Substitutions in a minibinder against AlkR

Our target is AlkR, an HTH-type transcriptional regulator from Actinomycetes. Its sequence, which may cover just one domain, is: MSRRSFARHFRSATGTSPHAWLRDQRLSLAEELLETTGLSIEQIATRVGYRHAAILREQFAARRGVSPSAYRRTFRRA

Our starting point is a minibinder of 82 residues: MPKLTRFFLELGLKAIREGDFDLAEVVAKTMRSFKESLERYLEENPDLTEASRRMVEENIETLAKAIAYVEEALREAKARAQ

The two are predicted to dock like this:
Amino acid sequence: MSRRSFARHFRSATGTSPHAWLRDQRLSLAEELLETTGLSIEQIATRVGYRHAAILREQFAARRGVSPSAYRRTFRRA
Amino acid sequence: MPKLTRFFLELGLKAIREGDFDLAEVVAKTMRSFKESLERYLEENPDLTEASRRMVEENIETLAKAIAYVEEALREAKARAQ
Repeated sequence: MSRRSFARHFRSATGTSPHAWLRDQRLSLAEELLETTGLSIEQIATRVGYRHAAILREQFAARRGVSPSAYRRTFRRA
Repeated sequence: MPKLTRFFLELGLKAIREGDFDLAEVVAKTMRSFKESLERYLEENPDLTEASRRMVEENIETLAKAIAYVEEALREAKARAQ
């Protein structure tokens, strides 16, 4: 893999800007907390660095396609 | 360690093992460029929540360690290869 091709591919595939990176880190941690804890959506939002639960709901839906609550129900369905 | 930082570290070390020192230098420069962009992002966004600021600061620290590790490994490998 050429050095130029590597850099372009990796940036395109991973969203390497600071803003995009932070958004992905927040949402990845939120997914983990939804899967592994009983924390409320508000508690998760604070933990991952959002000011309000409404922001987490909006960003999660925009980037993952479902609400945090729906994601939790699907993952934890018994 | 963030997945992106781990990927860069692993690729840099693999390049060194295979003797592709040019690729290893590109990887180290890429990590340094990203670290500098994160540092600038902190300066430009003073209103980040504490948790968000900590996430960025921790990645800056992890990148610094990964860069140092790759650069030292590269220096050692170049010395052995003459």

The site is a largely helical surface of AlkR, and the binder meets it with three helices. Helix 1 lies against target F6 and F10. Helix 2 runs from target R3 across to T16, P18, H19, W21 and L22. The following loop reaches target G49 and R51, and helix 3 comes back over target V48, R26, L22 and W21.

Every structure and every effect on binding here comes from computation, with no experiment behind it. We compare each design with the incumbent, meaning the best sequence so far, and carry its substitutions forward only if it comes out ahead.

1. We begin with S37D, in helix 2, where the binder's serine only grazes target P18. In the prediction, this substitution seems to hurt binding, so we keep the starting sequence. The variant cannot be placed reliably on the target, which leaves us no new contacts to inspect. One possibility is that a larger, strongly polar side chain sits poorly beside the nonpolar proline ring.

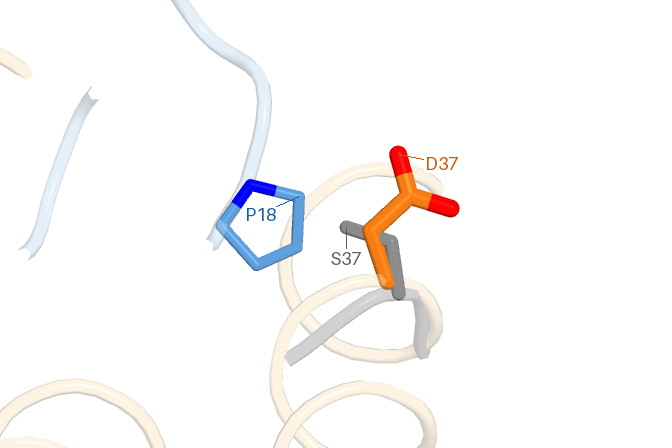
S37D is laid onto the incumbent's pose, with the old side chain in gray, the new one in orange and target P18 in blue. Throughout, dashed lines are the polar contacts of just the one model drawn; some don't hold up in repeat predictions, and the text doesn't count them.

2. F34V changes a helix 2 phenylalanine that rests against target T16 and W21. With F34V in place, predicted binding is weaker than for the incumbent. No dependable arrangement of the complex emerges. Valine is still hydrophobic, but it is short and branched, and probably cannot fill the space as the flat phenyl ring does.

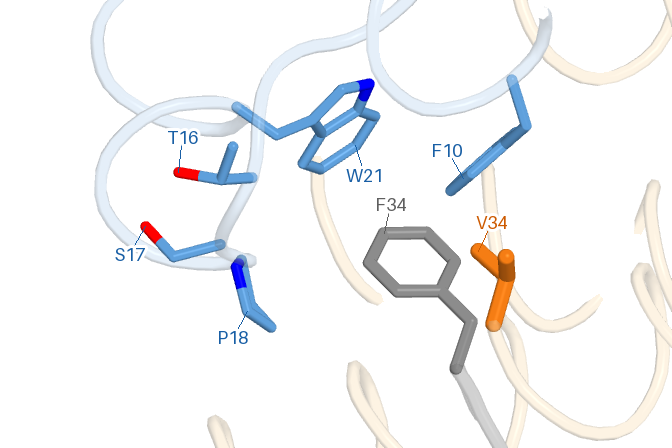
F34V is shown with target F10, T16, S17, P18 and W21.

3. S37N takes us back to the serine at the edge of target P18. Owing to S37N, the modelled complex weakens, and its geometry is uncertain. Asparagine is about the size of aspartate but neutral, so negative charge alone cannot explain both results. Both are larger than serine and neither favors a helix, although so light a contact does not settle the cause.

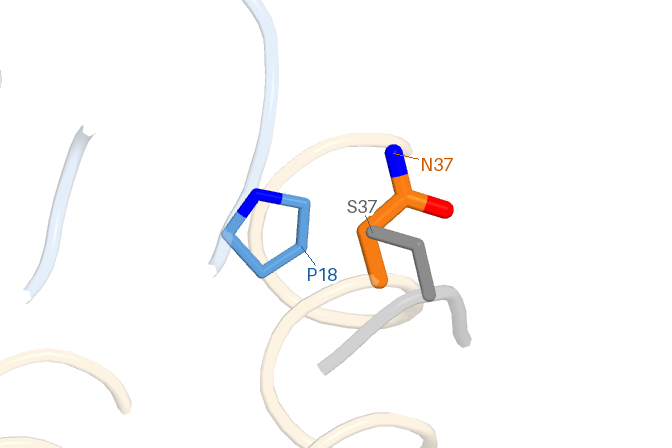
S37N is shown beside target P18.

4. Now consider S52E, in helix 3. This serine lies against target L22 and hydrogen-bonds to target R26 and the backbone of target G49. Carrying S52E, the computed complex appears less stable than the incumbent's, and we have no trustworthy structure for it. You might expect glutamate to pair with the arginine, but its longer side chain may overshoot the place where the serine hydroxyl fits.

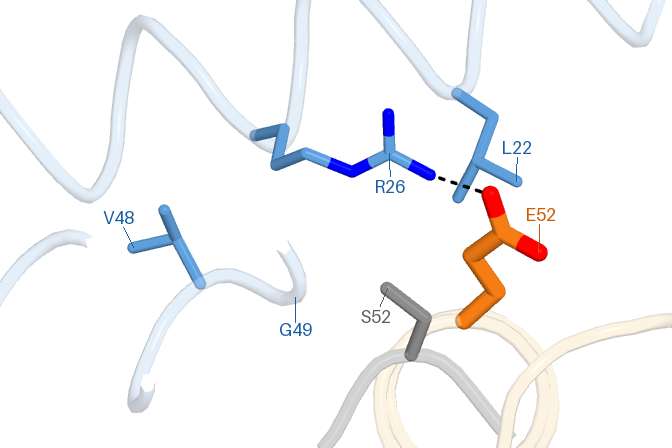
S52E is shown among target L22, R26, V48 and G49.

5. D47E alters the binder loop before helix 3, where the aspartate makes a backbone hydrogen bond to target R51. Carrying D47E, the binder is predicted to bind worse than the incumbent. Its position on the target is unresolved. The charge is unchanged, and a backbone bond does not directly explain a side-chain preference. Perhaps the shorter aspartate helps hold the loop in shape.

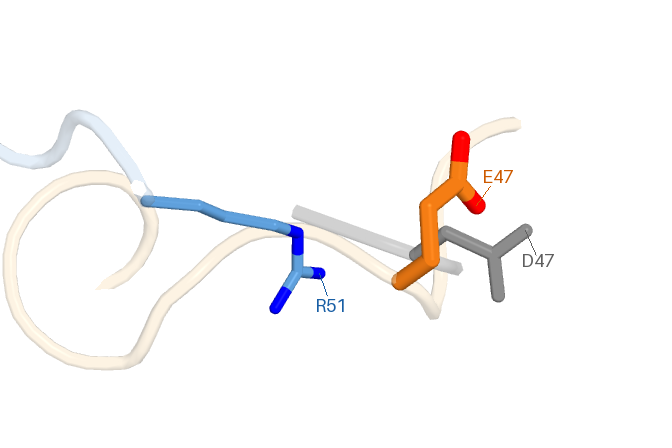
D47E is shown next to target R51.

6. S52T adds a methyl group to the serine that links target R26 and G49. The substitution seems to hurt predicted binding, and it yields no clear binding mode. Threonine keeps a hydroxyl, so having that group is apparently insufficient. The extra branch may crowd its neighbors or turn the hydroxyl away from its partners.

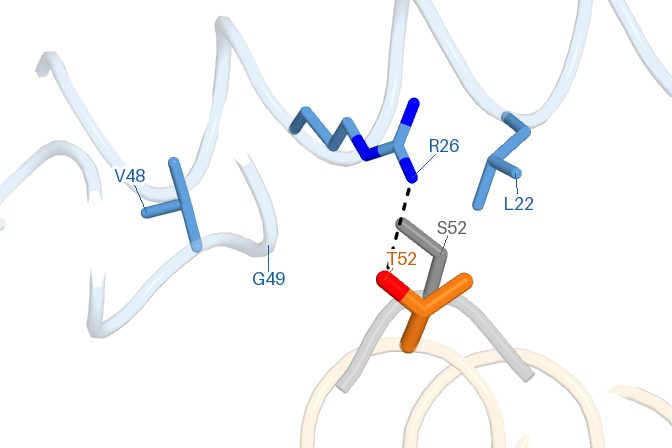
S52T is shown with target L22, R26, V48 and G49.

7. S52L puts a hydrophobic residue in place of that same hydrogen-bonding serine, next to target L22. With S52L in place, binding is expected to be weaker than for the incumbent. We cannot say with confidence where this variant sits. Leucine adds bulk and has no side-chain donor or acceptor, and both features could count against it.

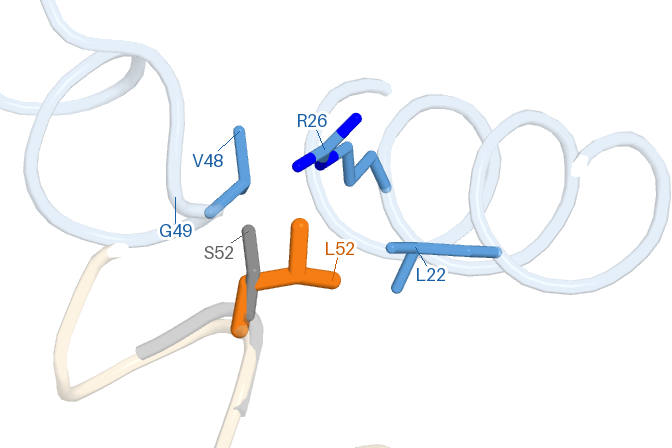
S52L is laid onto the incumbent's pose near target L22, R26, V48 and G49.

8. F34Y adds a hydroxyl to the binder ring that contacts target T16 and W21. Owing to F34Y, the complex is predicted to weaken, and the starting sequence remains our incumbent. The new contacts cannot be assigned reliably. Taken with valine, tyrosine suggests a space closely matched to phenylalanine, where an added polar tip could clash or be buried without a partner.

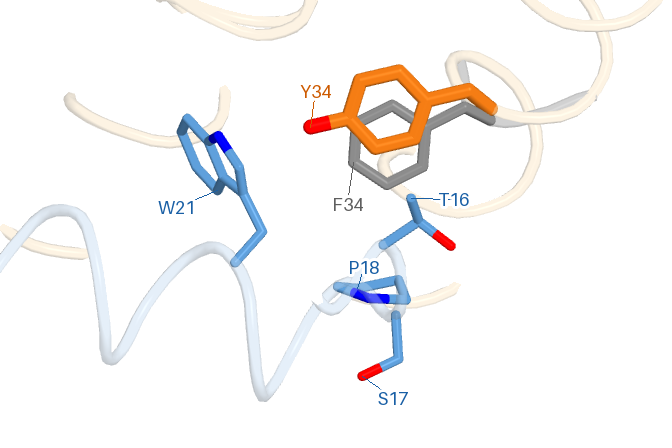
F34Y is laid onto the incumbent's pose with target T16, S17, P18 and W21.

9. L23V lies early in helix 2, where the leucine has no consistent contact with the target. Carrying L23V, the modelled complex appears about as stable as the incumbent's, so the leucine stays. The valine just brushes target M1 and S2. Exchanging one aliphatic side chain for another at this margin probably changes little of the buried surface.

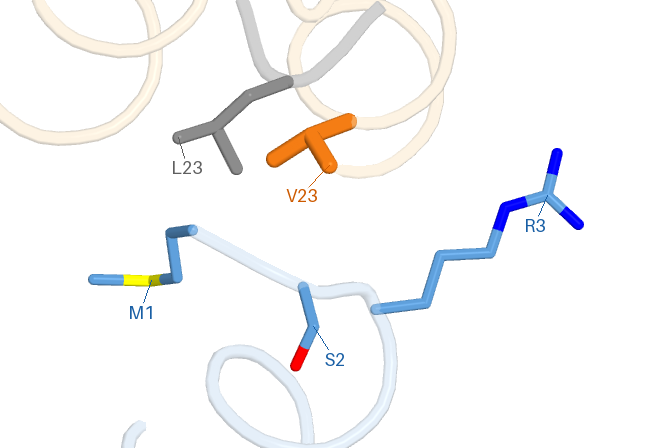
L23V is shown near target M1, S2 and R3.

10. L11Q brings us to helix 1 and a leucine that leans on target F6. Carrying L11Q, the binder is predicted to bind better than the incumbent, and this design takes its place. Glutamine keeps the contact with target F6 and also reaches target M1. It may suit the rim of an interface, since its methylene groups can pack while its amide stays in water.

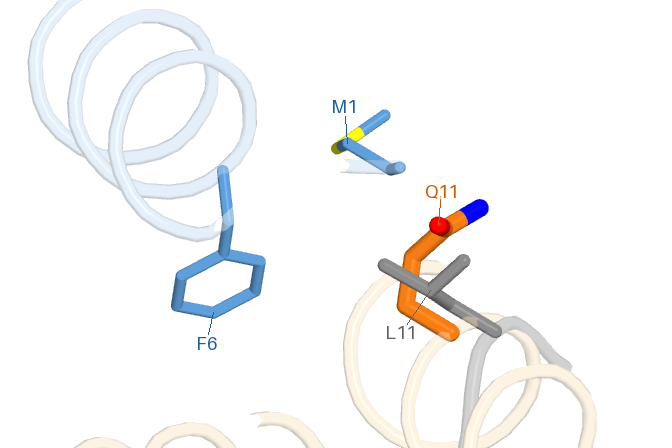
L11Q is shown with target M1 and F6.

11. With Q11 now in the binder, S52W replaces the serine nestled among target L22, R26 and G49. This substitution seems to hurt predicted binding severely. There is no credible pose to examine. As with the other replacements here, the likely trouble is fit: a bulky indole can hardly occupy a serine's space or reproduce its hydrogen bonds.

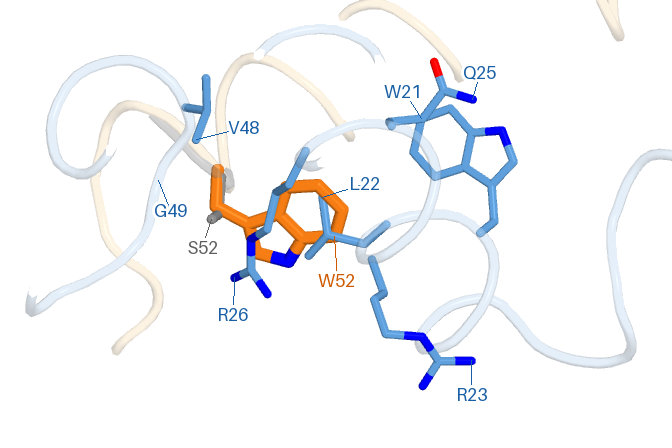
S52W is laid onto the incumbent's pose amid target residues including L22, R26, V48 and G49.

12. V56L lengthens a helix 3 side chain that touches target L22. With V56L in place, computed binding is weaker than for the incumbent. The leucine contacts both target W21 and L22, and binder M55 gains target Q25, but binder S52 loses its packing against target L22. The larger residue may nudge the helix out of position. Notice that added contacts need not improve a design.

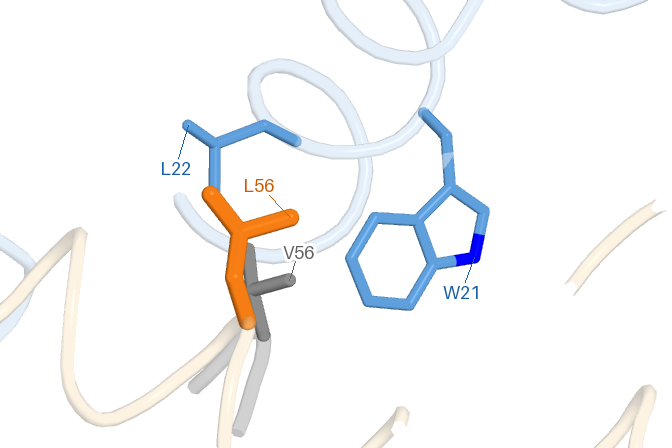
V56L is shown against target W21 and L22.

13. M55W changes the neighboring methionine, which in the incumbent lies across target L22, R26 and V48. Owing to M55W, the modelled complex weakens greatly, and it has no well-defined arrangement. A flexible methionine can follow an uneven surface, which the broad, rigid tryptophan ring probably cannot do here.

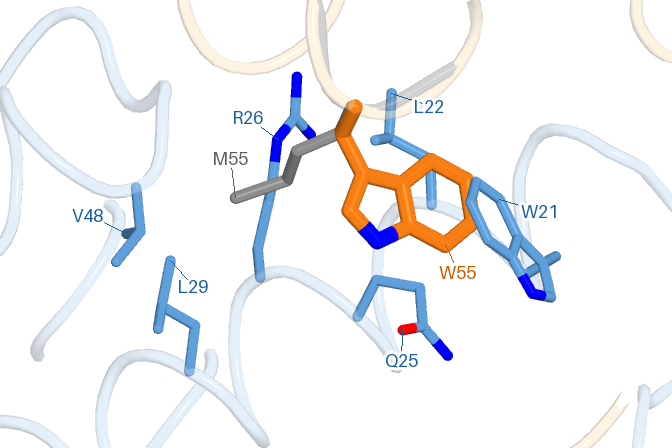
M55W is laid onto the incumbent's pose with target W21, L22, Q25, R26, L29 and V48.

14. F8M replaces a helix 1 ring that meets target F6 and F10. Carrying F8M, the predicted complex appears more stable than the incumbent's, so we carry it forward alongside L11Q. Methionine keeps both aromatic partners. Elsewhere, binder F34 picks up target T14, while binder S52 no longer packs against target L22. A nonpolar chain may settle against the two target rings more easily than a third ring does.

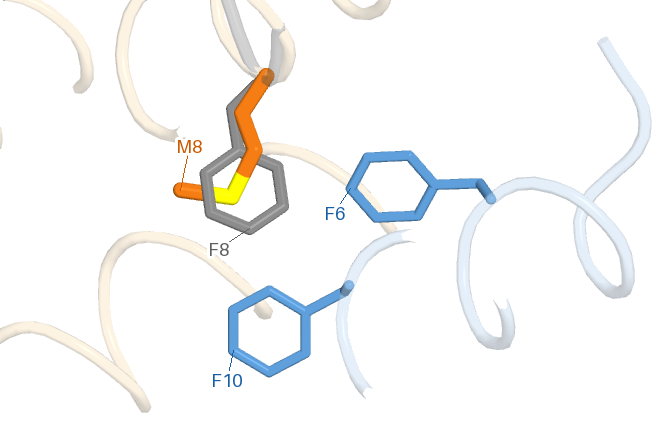
F8M is shown with target F6 and F10.

15. T49Y returns us to the binder loop, where threonine hydrogen-bonds to the backbone of target G49 and rests against target G49 and R51. Carrying T49Y, the binder is expected to bind far worse than the incumbent. Tyrosine retains only the packing against target G49, and the backbone hydrogen bond from binder D47 to target R51 also disappears. The tyrosine hydroxyl probably sits too far out to replace threonine's, and the ring may displace the loop.

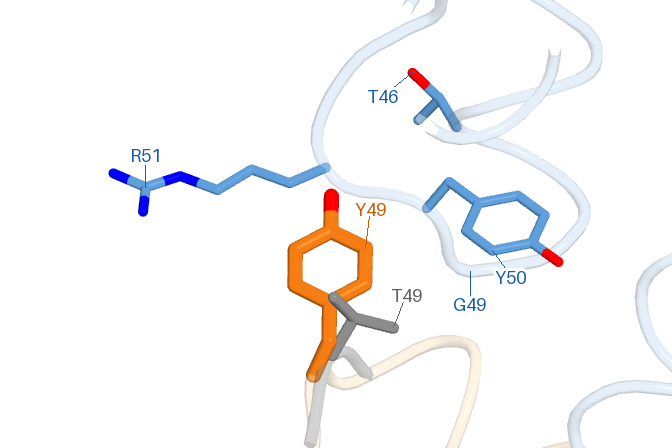
T49Y is shown with target T46, G49, Y50 and R51.

16. F7W/M8L/N59G makes three substitutions together. In helix 1, binder F7 touches target M1, F6 and H9, and binder M8 touches target F6 and F10. In helix 3, binder N59 lies against target W21. The combination seems to help predicted binding greatly, and it becomes the incumbent. Binder W7 now covers target F6, H9 and F10, L8 keeps the methionine's partners, and G59 only skims target W21. Elsewhere, binder P2 gains target W21 and Q25, and binder L4 exchanges target A13 for T16. Binder Q11 loses target M1, and binder F34 loses target F10. The indole may cover the aromatic patch more fully, and glycine may leave room around target W21, but we cannot credit any one substitution, because none is tested alone.

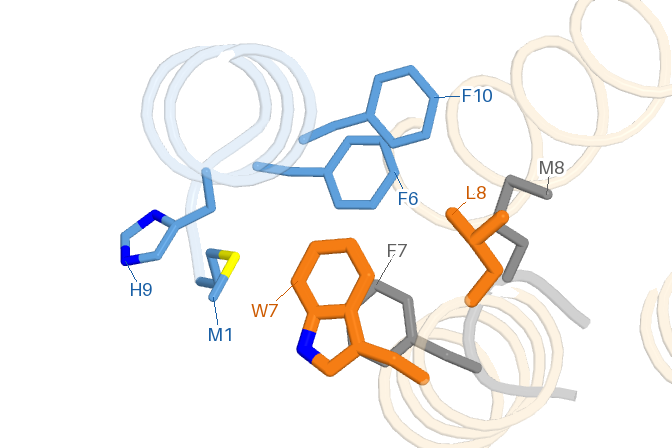
F7W/M8L is shown with target M1, F6, H9 and F10.

17. S52L is now tried in this new background, where the serine touches target L22 and hydrogen-bonds to target R26 and G49. With S52L in place, predicted binding is far weaker than for the incumbent. Leucine contacts all three residues but makes neither hydrogen bond. Binder L4 gains target W21 and binder Y41 gains target L22, yet binder L4 and F34 both lose target T16, and binder D47 loses its backbone bond to target R51. It appears that extra bulk here shifts the wider interface, and the new packing does not compensate.

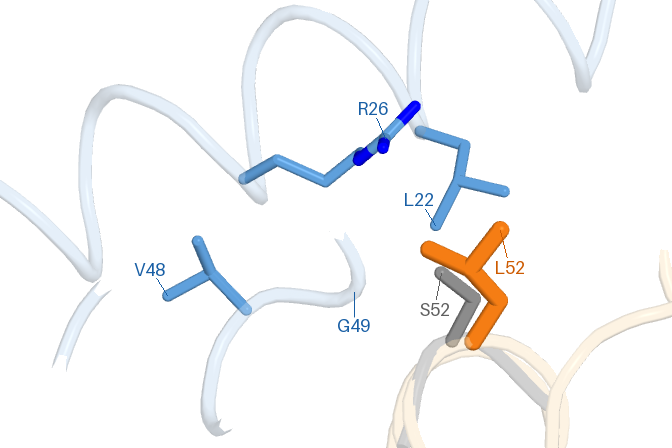
S52L is shown among target L22, R26, V48 and G49.

The best overall is design 16, which differs from the start by F7W/F8L/L11Q/N59G. It is predicted to bind far better than the start, and its interface is modelled with confidence. Its sequence is: MPKLTRWLLEQGLKAIREGDFDLAEVVAKTMRSFKESLERYLEENPDLTEASRRMVEEGIETLAKAIAYVEEALREAKARAQ

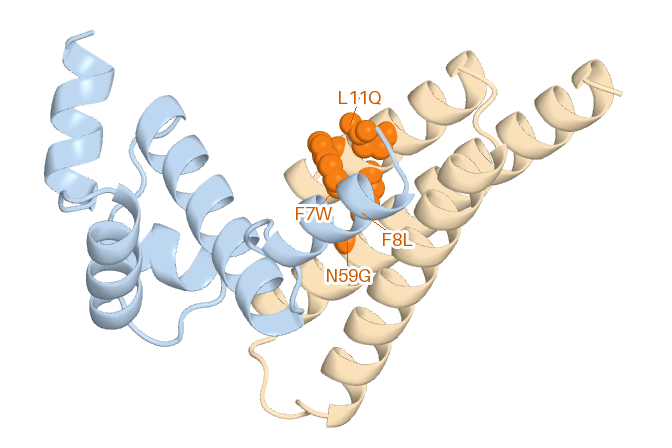
The whole final complex is shown with the target in pale blue, the binder in pale orange and the side chains that differ from the start as orange spheres.

So what does AlkR want from a binder? Over target F6, H9 and F10, the predictions favor a fitted hydrophobic surface, supplied by binder W7 and L8 with support from L4, L23, V26, V27 and T30. Position 8 does not need a ring, and glutamine is preferred to leucine at position 11. The evidence for W7, L8 and G59 applies to them as a set.

In the middle of the site, around target P18, W21 and L22, the predictions favor keeping phenylalanine at binder position 34, serine at 37, flexible methionine at 55 and compact valine at 56. Even close relatives, such as tyrosine at 34 or leucine at 56, fare worse.

Near target R26, G49 and R51, they favor short polar residues that preserve the hydrogen bonds: binder D47, T49 and S52, where serine beats every replacement tried. Above all, they argue against bulky side chains at binder positions 49, 52 and 55, which bring the largest losses in predicted binding.